Mutating a minibinder against an FCD domain protein

The target is an FCD domain-containing protein from Micromonosporaceae.

Target sequence: MAGPSAKYVERAGQLTRAIDIGARVLADRPQDRNIVDFGEELKELMKRPPQTVAGLRYLESAFLTYWNEATGRHVDQFWELVAAESLPFTRRNVLADVLARGRINNAAEHEAVVDSLVGAEQEGTIAAEQAVRLSDMVGRYERRGSRG

Starting binder: SNEELQKLMKIVIKLMIDIIKQMRELAEKDDDSEESEELERSLEAAFSALTKAAKSIHKAMMEQ

The predicted pose of the binder on its target:
């Protein structure tokens, strides 16, 4: 039998539903049509071999990049609808991930931490000690990047 | 200029999809070789750069 696994079919279906939610919340935003188009390309890719769960994670990551990084009411609505349908995708909390690991691993994480650190402390979603740790990790990352 | 930005955006999206195809094919092959890990990192870096390009093009289109 050369068909995709049951795990692939289930997870691809869940991603497809999340992509369709994204298209719904962007329906009245013509400036975001490229995000909708990208989602449609991913849906087509899921229909073609290779159809493995390991490979699917790249499509999930690519799709969720926008929804993790963007802000606005439409983004909040996206995550609310994803949760309401019990889909297994949650908004990535870069600050929590970096705190748990103790290290910034790449430029994307560095940018995300720099962009969100002050707001997270003001909103109380991280403690003052966590903000100090994150600032220290930012400094260490920047020193490593600037050594030449 | 808006027509050129839309054309450029389509090119960027096609490149992003091609990179995802390559990452998917790489995940199916030899998982743990040093060569495969280096290629995966290169593909991820290229995807990140294209994401930033897409954001810049999108911002320029919104200023129309």
């Amino acid at each position: 039998m050369a068909g995709p696994s049951a795990k692939y079919v289930e997870r691809a279906g869940q991603l497809t539903r999340a992509i369709d939610i994204g298209a719904r919340v962007l329906a009245d935003r013509p400036q975001d049509r490229n995000i909708v188009d990208f989602g449609e390309e991913l849906k087509e890719l899921m229909k073609r071999p290779p159809q493995t769960v390991a490979g699917l994670r790249y499509l999930e990551s690519a799709f969720l990049t926008y929804w993790n990084e963007a802000t606005g009411r439409h983004v909040d609505q996206f995550w609310e609808l994803v949760a309401a349908e019990s889909l297994p995708f949650t908004r990535r909390n870069v600050l929590a991930d970096v705190l748990a690991r103790g290290r910034i691993n790449n430029a994307a994480e560095h940018e995300a931490v720099v962009d969100s650190l002050v707001g997270a402390e003001q909103e109380g979603t991280i403690a003052a000690e966590q903000a100090v740790r994150l600032s220290d990790m930012v400094g260490r990352y920047e020193r490593r990047g600037s050594r030449g | 200029s808006n027509e050129e930005l839309q054309k450029l955006m389509k090119i960027v999206i096609k490149l992003m999809i091609d990179i995802i195809k390559q990452m998917r094919e790489l995940a199916e092959k030899d998982d743990d070789s040093e060569e495969s890990e280096e290629l995966e990192r290169s593909l991820e870096a290229a995807f990140s750069a294209l994401t930033k390009a897409a954001k810049s093009i999108h911002k320029a289109m919104m200023e129309q």

All structures and outcomes here are computed predictions rather than measurements, and real binding may differ.

The first design, Q6F+I13L, is expected to help. On the binder's first helix, Q6 has no lasting contact, whereas F6 rests against target R33 and N34 and makes a backbone hydrogen bond to N34. L13 keeps the isoleucine's contact with target N34 and adds F38, while binder K14 gains a salt bridge to target E41. Fuller packing is a likely reason, though neither mutation can be credited alone. This design becomes the template for further mutations.

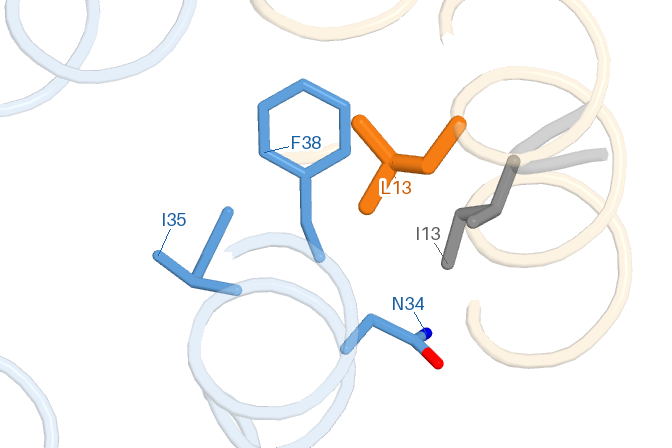
I13L near target N34, I35 and F38, with the old side chain gray, the new one orange and target residues blue. These views use one predicted model apiece and draw its polar contacts as dashes; a bond that most other predictions lack is treated as absent in the text.

E25N+K52R should make little difference, so the template stays. The shorter N25 only grazes target P50, where the glutamate packed, and R52 loses the lysine's faint contact with target E111. Both contacts appear peripheral.

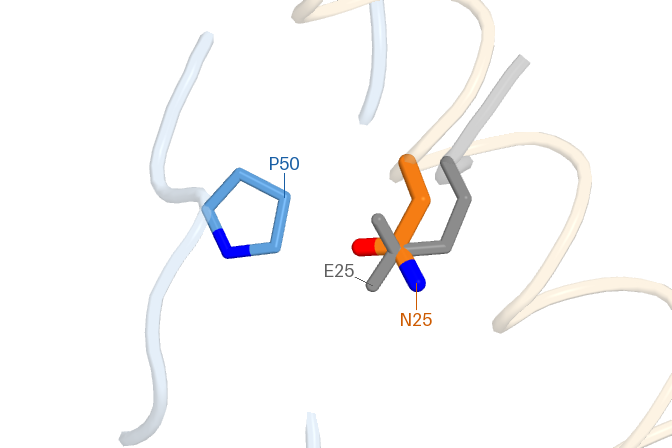
E25N beside target P50.

No real change is expected from H58I+M61H, and it is set aside. On the second helix, I58 trades a hydrogen bond to target D32 for packing that extends from Y66 to E69 and A70. H61 has less contact with target Q31, and binder K55 loses its salt bridge to target E69. The added packing may offset these losses.

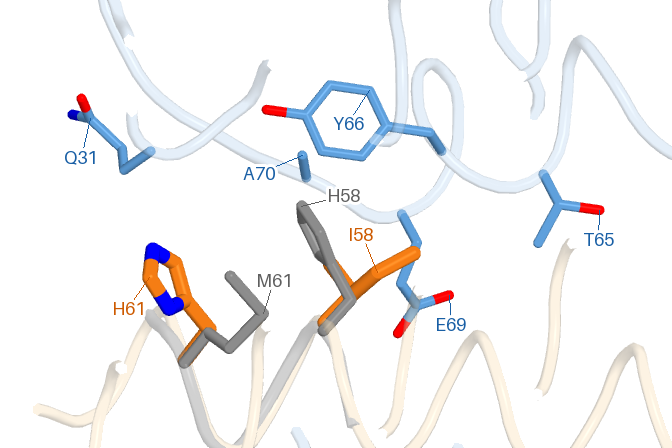
H58I+M61H near target Q31, Y66, E69 and A70, with the old binder overlaid on the new pose.

F47A+K59R is expected to hurt badly. In the template, F47 lies against target A62, while K59 only brushes target D115. The variant cannot be placed reliably, so its contacts are unknown. Removing a large aromatic ring could leave a gap, but the two mutations are not tested separately.

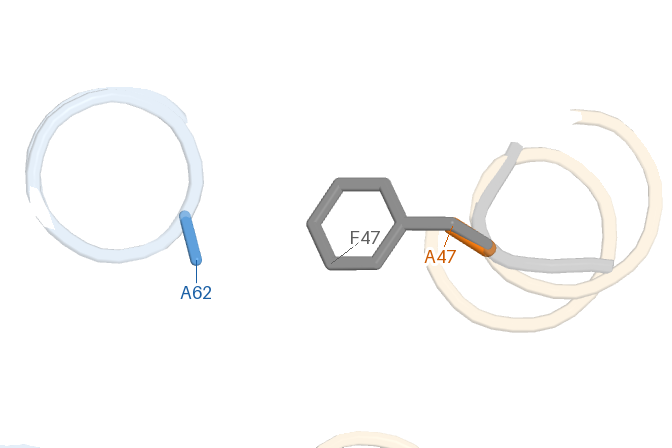
F47A beside target A62, with the variant overlaid on the template's pose.

K14L+A27R is also expected to hurt greatly, and its position on the target is uncertain. Leucine cannot keep the salt bridge to target E41, and arginine puts bulk and charge where a small alanine just reaches target Y58. Either could be responsible.

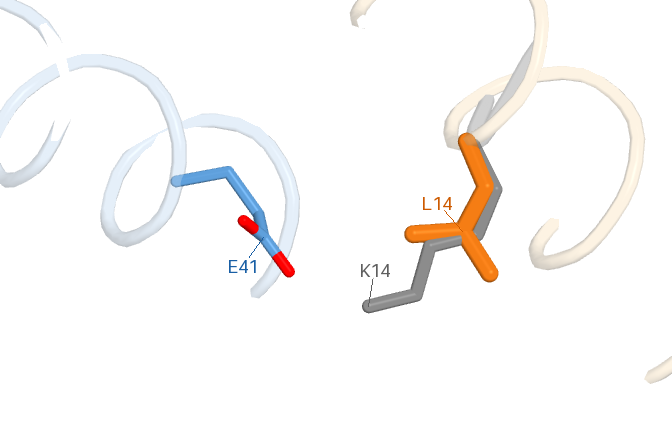
K14L beside target E41, with the variant overlaid on the template's pose.

With K14Y+T51A, the prediction is essentially unchanged, and the template is retained. Y14 makes no lasting contact, and A51 skims target T65 as the threonine did. The salt bridge to target E41 thus looks dispensable, which shifts suspicion in the previous design toward A27R.

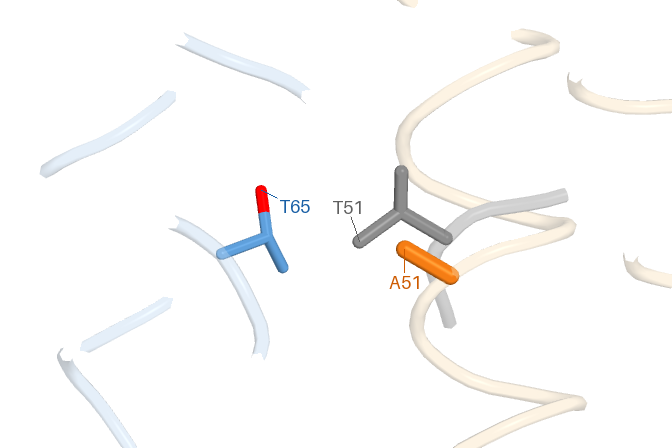
T51A beside target T65.

L13A+R24M is expected to hurt severely. Binder R24 hydrogen bonds to the target backbone at L45, R48 and P50, and packs against L45, P50, G55 and L59. Methionine keeps only the G55 and L59 contacts, having no equivalent of arginine's hydrogen-bonding tip. Meanwhile, A13 loses target N34 and scarcely reaches F38. The damage may come from loosening two parts of the first helix at once.

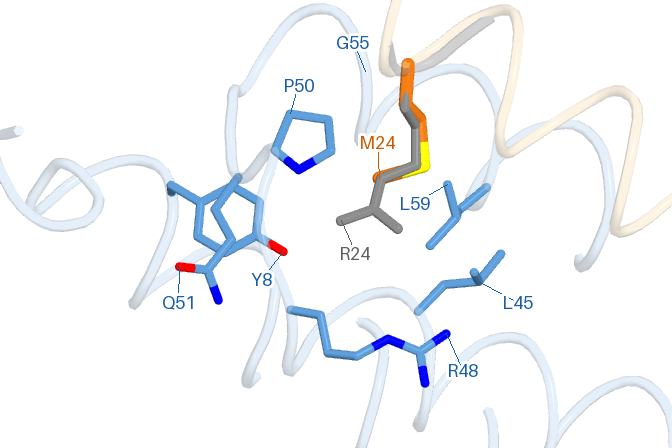
R24M among target L45, R48, P50, G55 and L59.

F6Y+R24I is expected to hurt. Y6 reproduces the phenylalanine's contacts with target R33 and N34. I24 still packs against target P50, G55 and L59, but the hydrogen bonds to the backbone are gone. This suggests that hydrophobic contact alone is a poor substitute for R24.

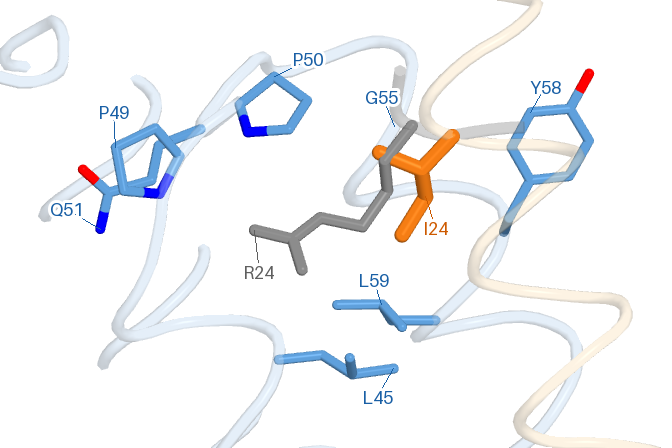
R24I among target L45, P50, G55 and L59.

M9E+M61T is expected to help. E9 keeps the methionine's packing against target N34 and adds a hydrogen bond, as a carboxylate can with an asparagine. Next to it, binder K10 gains contact with target N34 and a salt bridge to D37. T61 gives up the contact with target Q31, so the new polar network is the likelier source of the gain. Both mutations join the template.

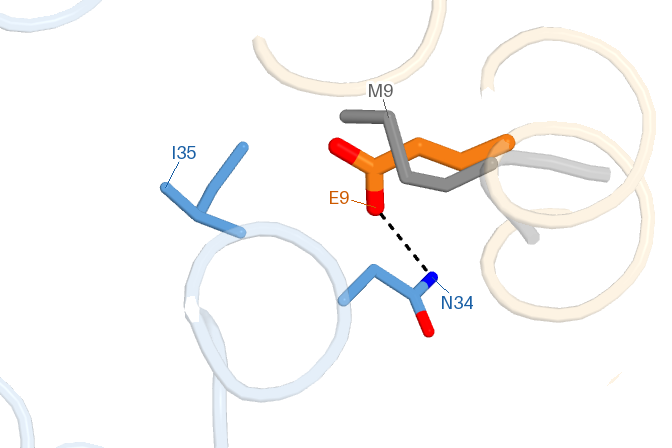
M9E beside target N34 and I35.

D30N+E40Q is expected to be neutral and is not kept. Binder position 30 sits in a loop, with no stable target contact before or after. Q40 hydrogen bonds to target Y58 just as E40 does, so this bond appears not to need a charge.

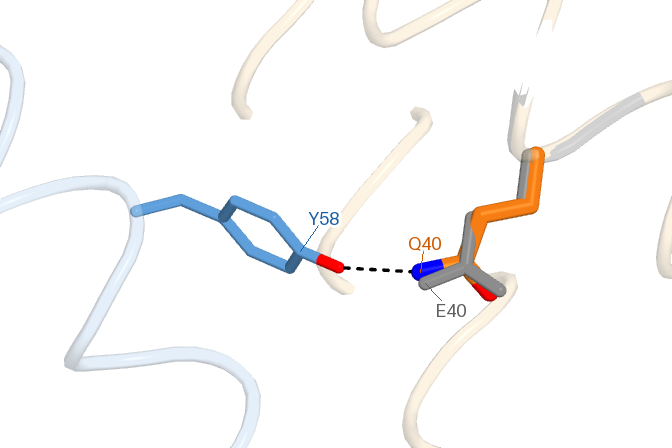
E40Q beside target Y58, with the old binder overlaid on the new pose.

A27V+E40Q should neither help nor hurt, leaving the template as it is. V27 keeps the contact with target A54 and extends to Y58, which hydrogen bonds to binder Q40 and now E44 as well. There seems to be room for a slightly larger residue at position 27, though the added contacts bring no evident benefit.

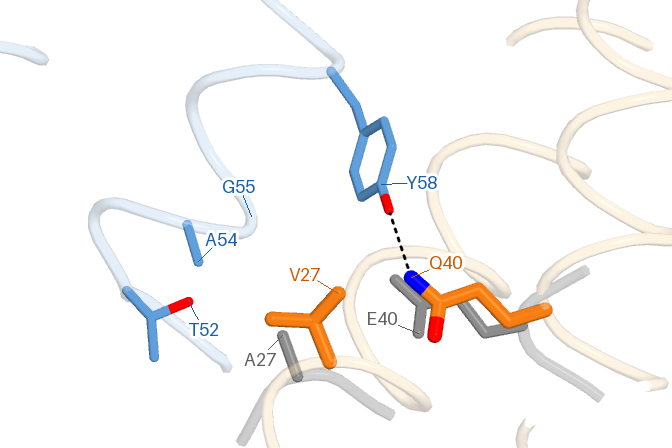
A27V+E40Q near target A54, G55 and Y58.

T51L+Q64N is expected to hurt. L51 packs against target T65, which the threonine hardly reaches, and the binder's last residue has no stable contact in either form. The contacts do not explain the setback.

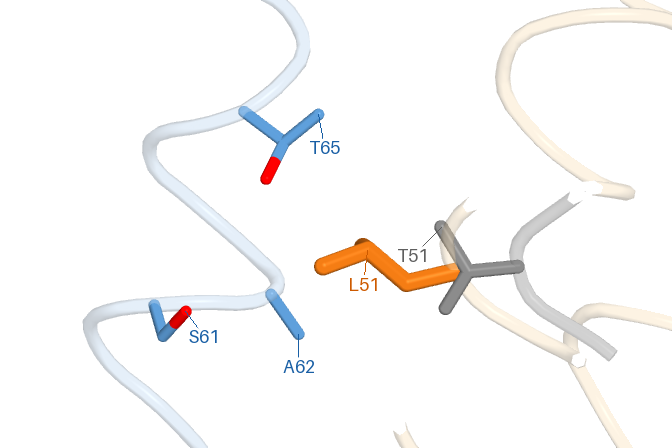
T51L near target S61, A62 and T65.

L15E+T51L is likewise expected to hurt. Neither residue at binder position 15 engages the target, and L51 again meets target T65. The shared T51L is a suspect, but replacing a leucine with a charged glutamate could also disturb the binder's own fold.

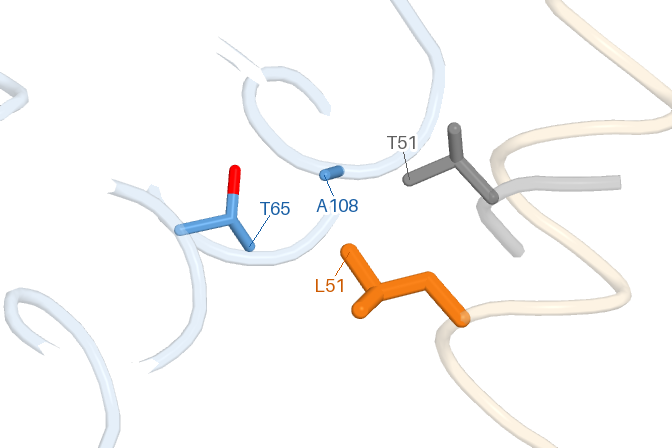
T51L near target T65 and A108.

For I19V+E28A, little effect is expected, and the template stands. Binder position 19 stays out of contact, and A28 rests against target P50 as the glutamate did. That contact apparently needs neither length nor charge.

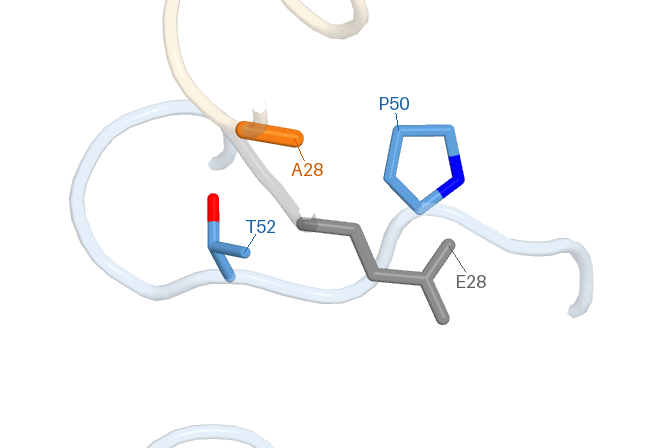
E28A beside target P50 and T52.

E28A+T51L is predicted to match the template and is not adopted. A28 keeps target P50, L51 meets target T65, and binder F6 and M62 gain contacts with target N34 and Q31, respectively. Leucine at position 51 is therefore tolerated in at least one setting, although no design containing it improves.

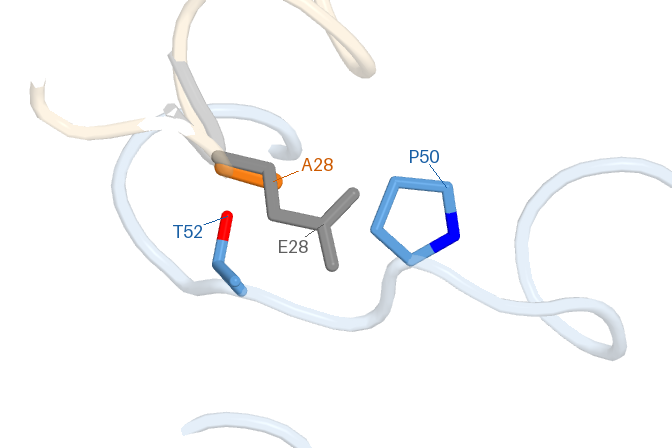
E28A with target P50 and T52.

E9R+R24M is expected to hurt. R9 keeps a hydrogen bond to target N34 and adds a salt bridge to D32, a hydrogen bond to the Q31 backbone and packing against I35. However, M24 loses the backbone hydrogen bonds, and binder K10 loses its bridge to target D37. The new contacts seem unable to make up for these losses.

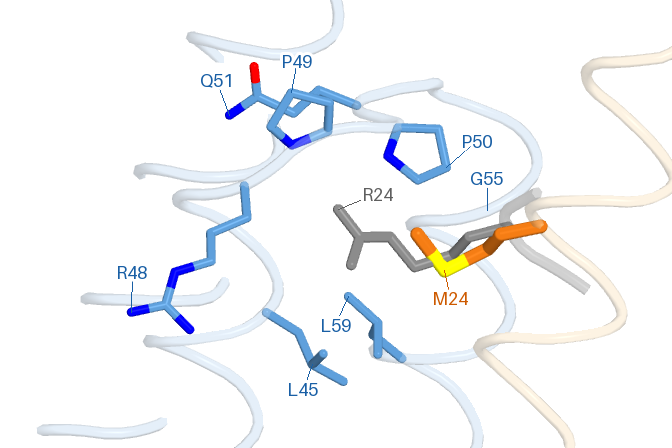
R24M among target L45, R48, P50, G55 and L59.

R24I+F47K is expected to hurt sharply, and no dependable arrangement of the complex emerges. Isoleucine cannot form the arginine's hydrogen bonds, and lysine brings a charge where phenylalanine covered target A62. The pair plausibly removes a support from each helix.

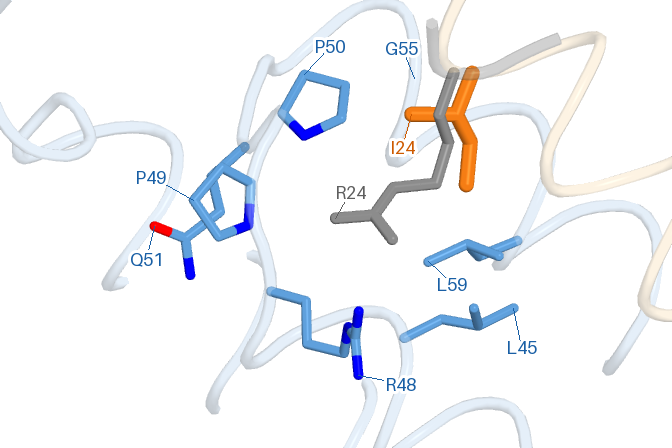
R24I near target L45, R48, P50 and L59, with the variant overlaid on the template's pose.

F6K+M23I is expected to hurt. K6 retains the backbone hydrogen bond to target N34 but loses the ring's packing against Q31 and R33, and binder K10 lets go of target N34 and D37. I23 still contacts target Y58. Position 6 is the likelier cause, perhaps partly because lysine and target R33 are both positive.

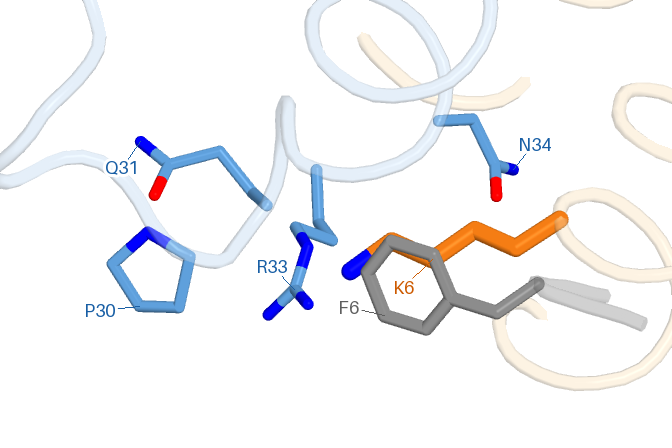
F6K near target P30, Q31, R33 and N34.

The best design overall carries Q6F+M9E+I13L+M61T. Together these mutations are expected to help greatly relative to the start, and the interface is predicted with confidence.

Final binder: SNEELFKLEKIVLKLMIDIIKQMRELAEKDDDSEESEELERSLEAAFSALTKAAKSIHKATMEQ

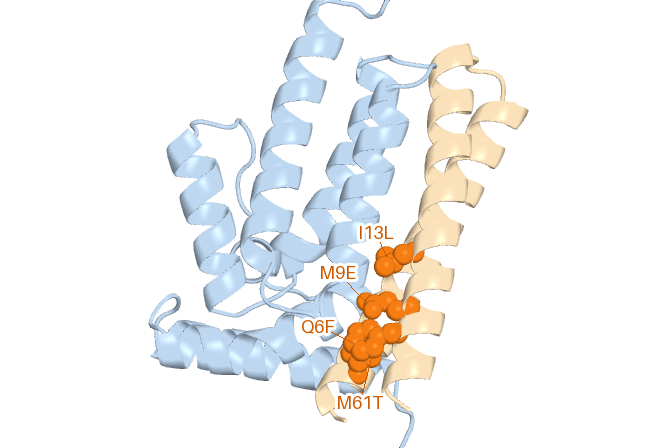
The final complex, with the target pale blue, the binder pale orange and side chains that differ from the start as orange spheres.

The predictions favor a binder whose first helix holds the target in two places. Near target Q31 to D37, they favor an aromatic residue at binder position 6, a hydrogen-bonding glutamate at 9 and a lysine at 10 to pair with target D37. Further along, they favor arginine at 24, bonding to the backbone of target L45, R48 and P50. Every design that replaces it fares worse, though each carries a second mutation. Between these sites, binder L13, M16, I17 and I20 supply hydrophobic side chains for target F38, L42, L45, L59 and A62. On the second helix, the predictions favor keeping F47 against target A62, and accept either glutamate or glutamine at 40 for target Y58.

Binder positions 14, 25, 28, 52 and 58 each tolerate at least one substitution, and 27 accepts alanine or valine. The changes to avoid, all inferred from paired mutations, are a hydrophobic replacement for R24, a small or charged residue at 47, lysine at 6, alanine at 13 and probably arginine at 27. Extra bulk at 51 adds contact without any predicted gain.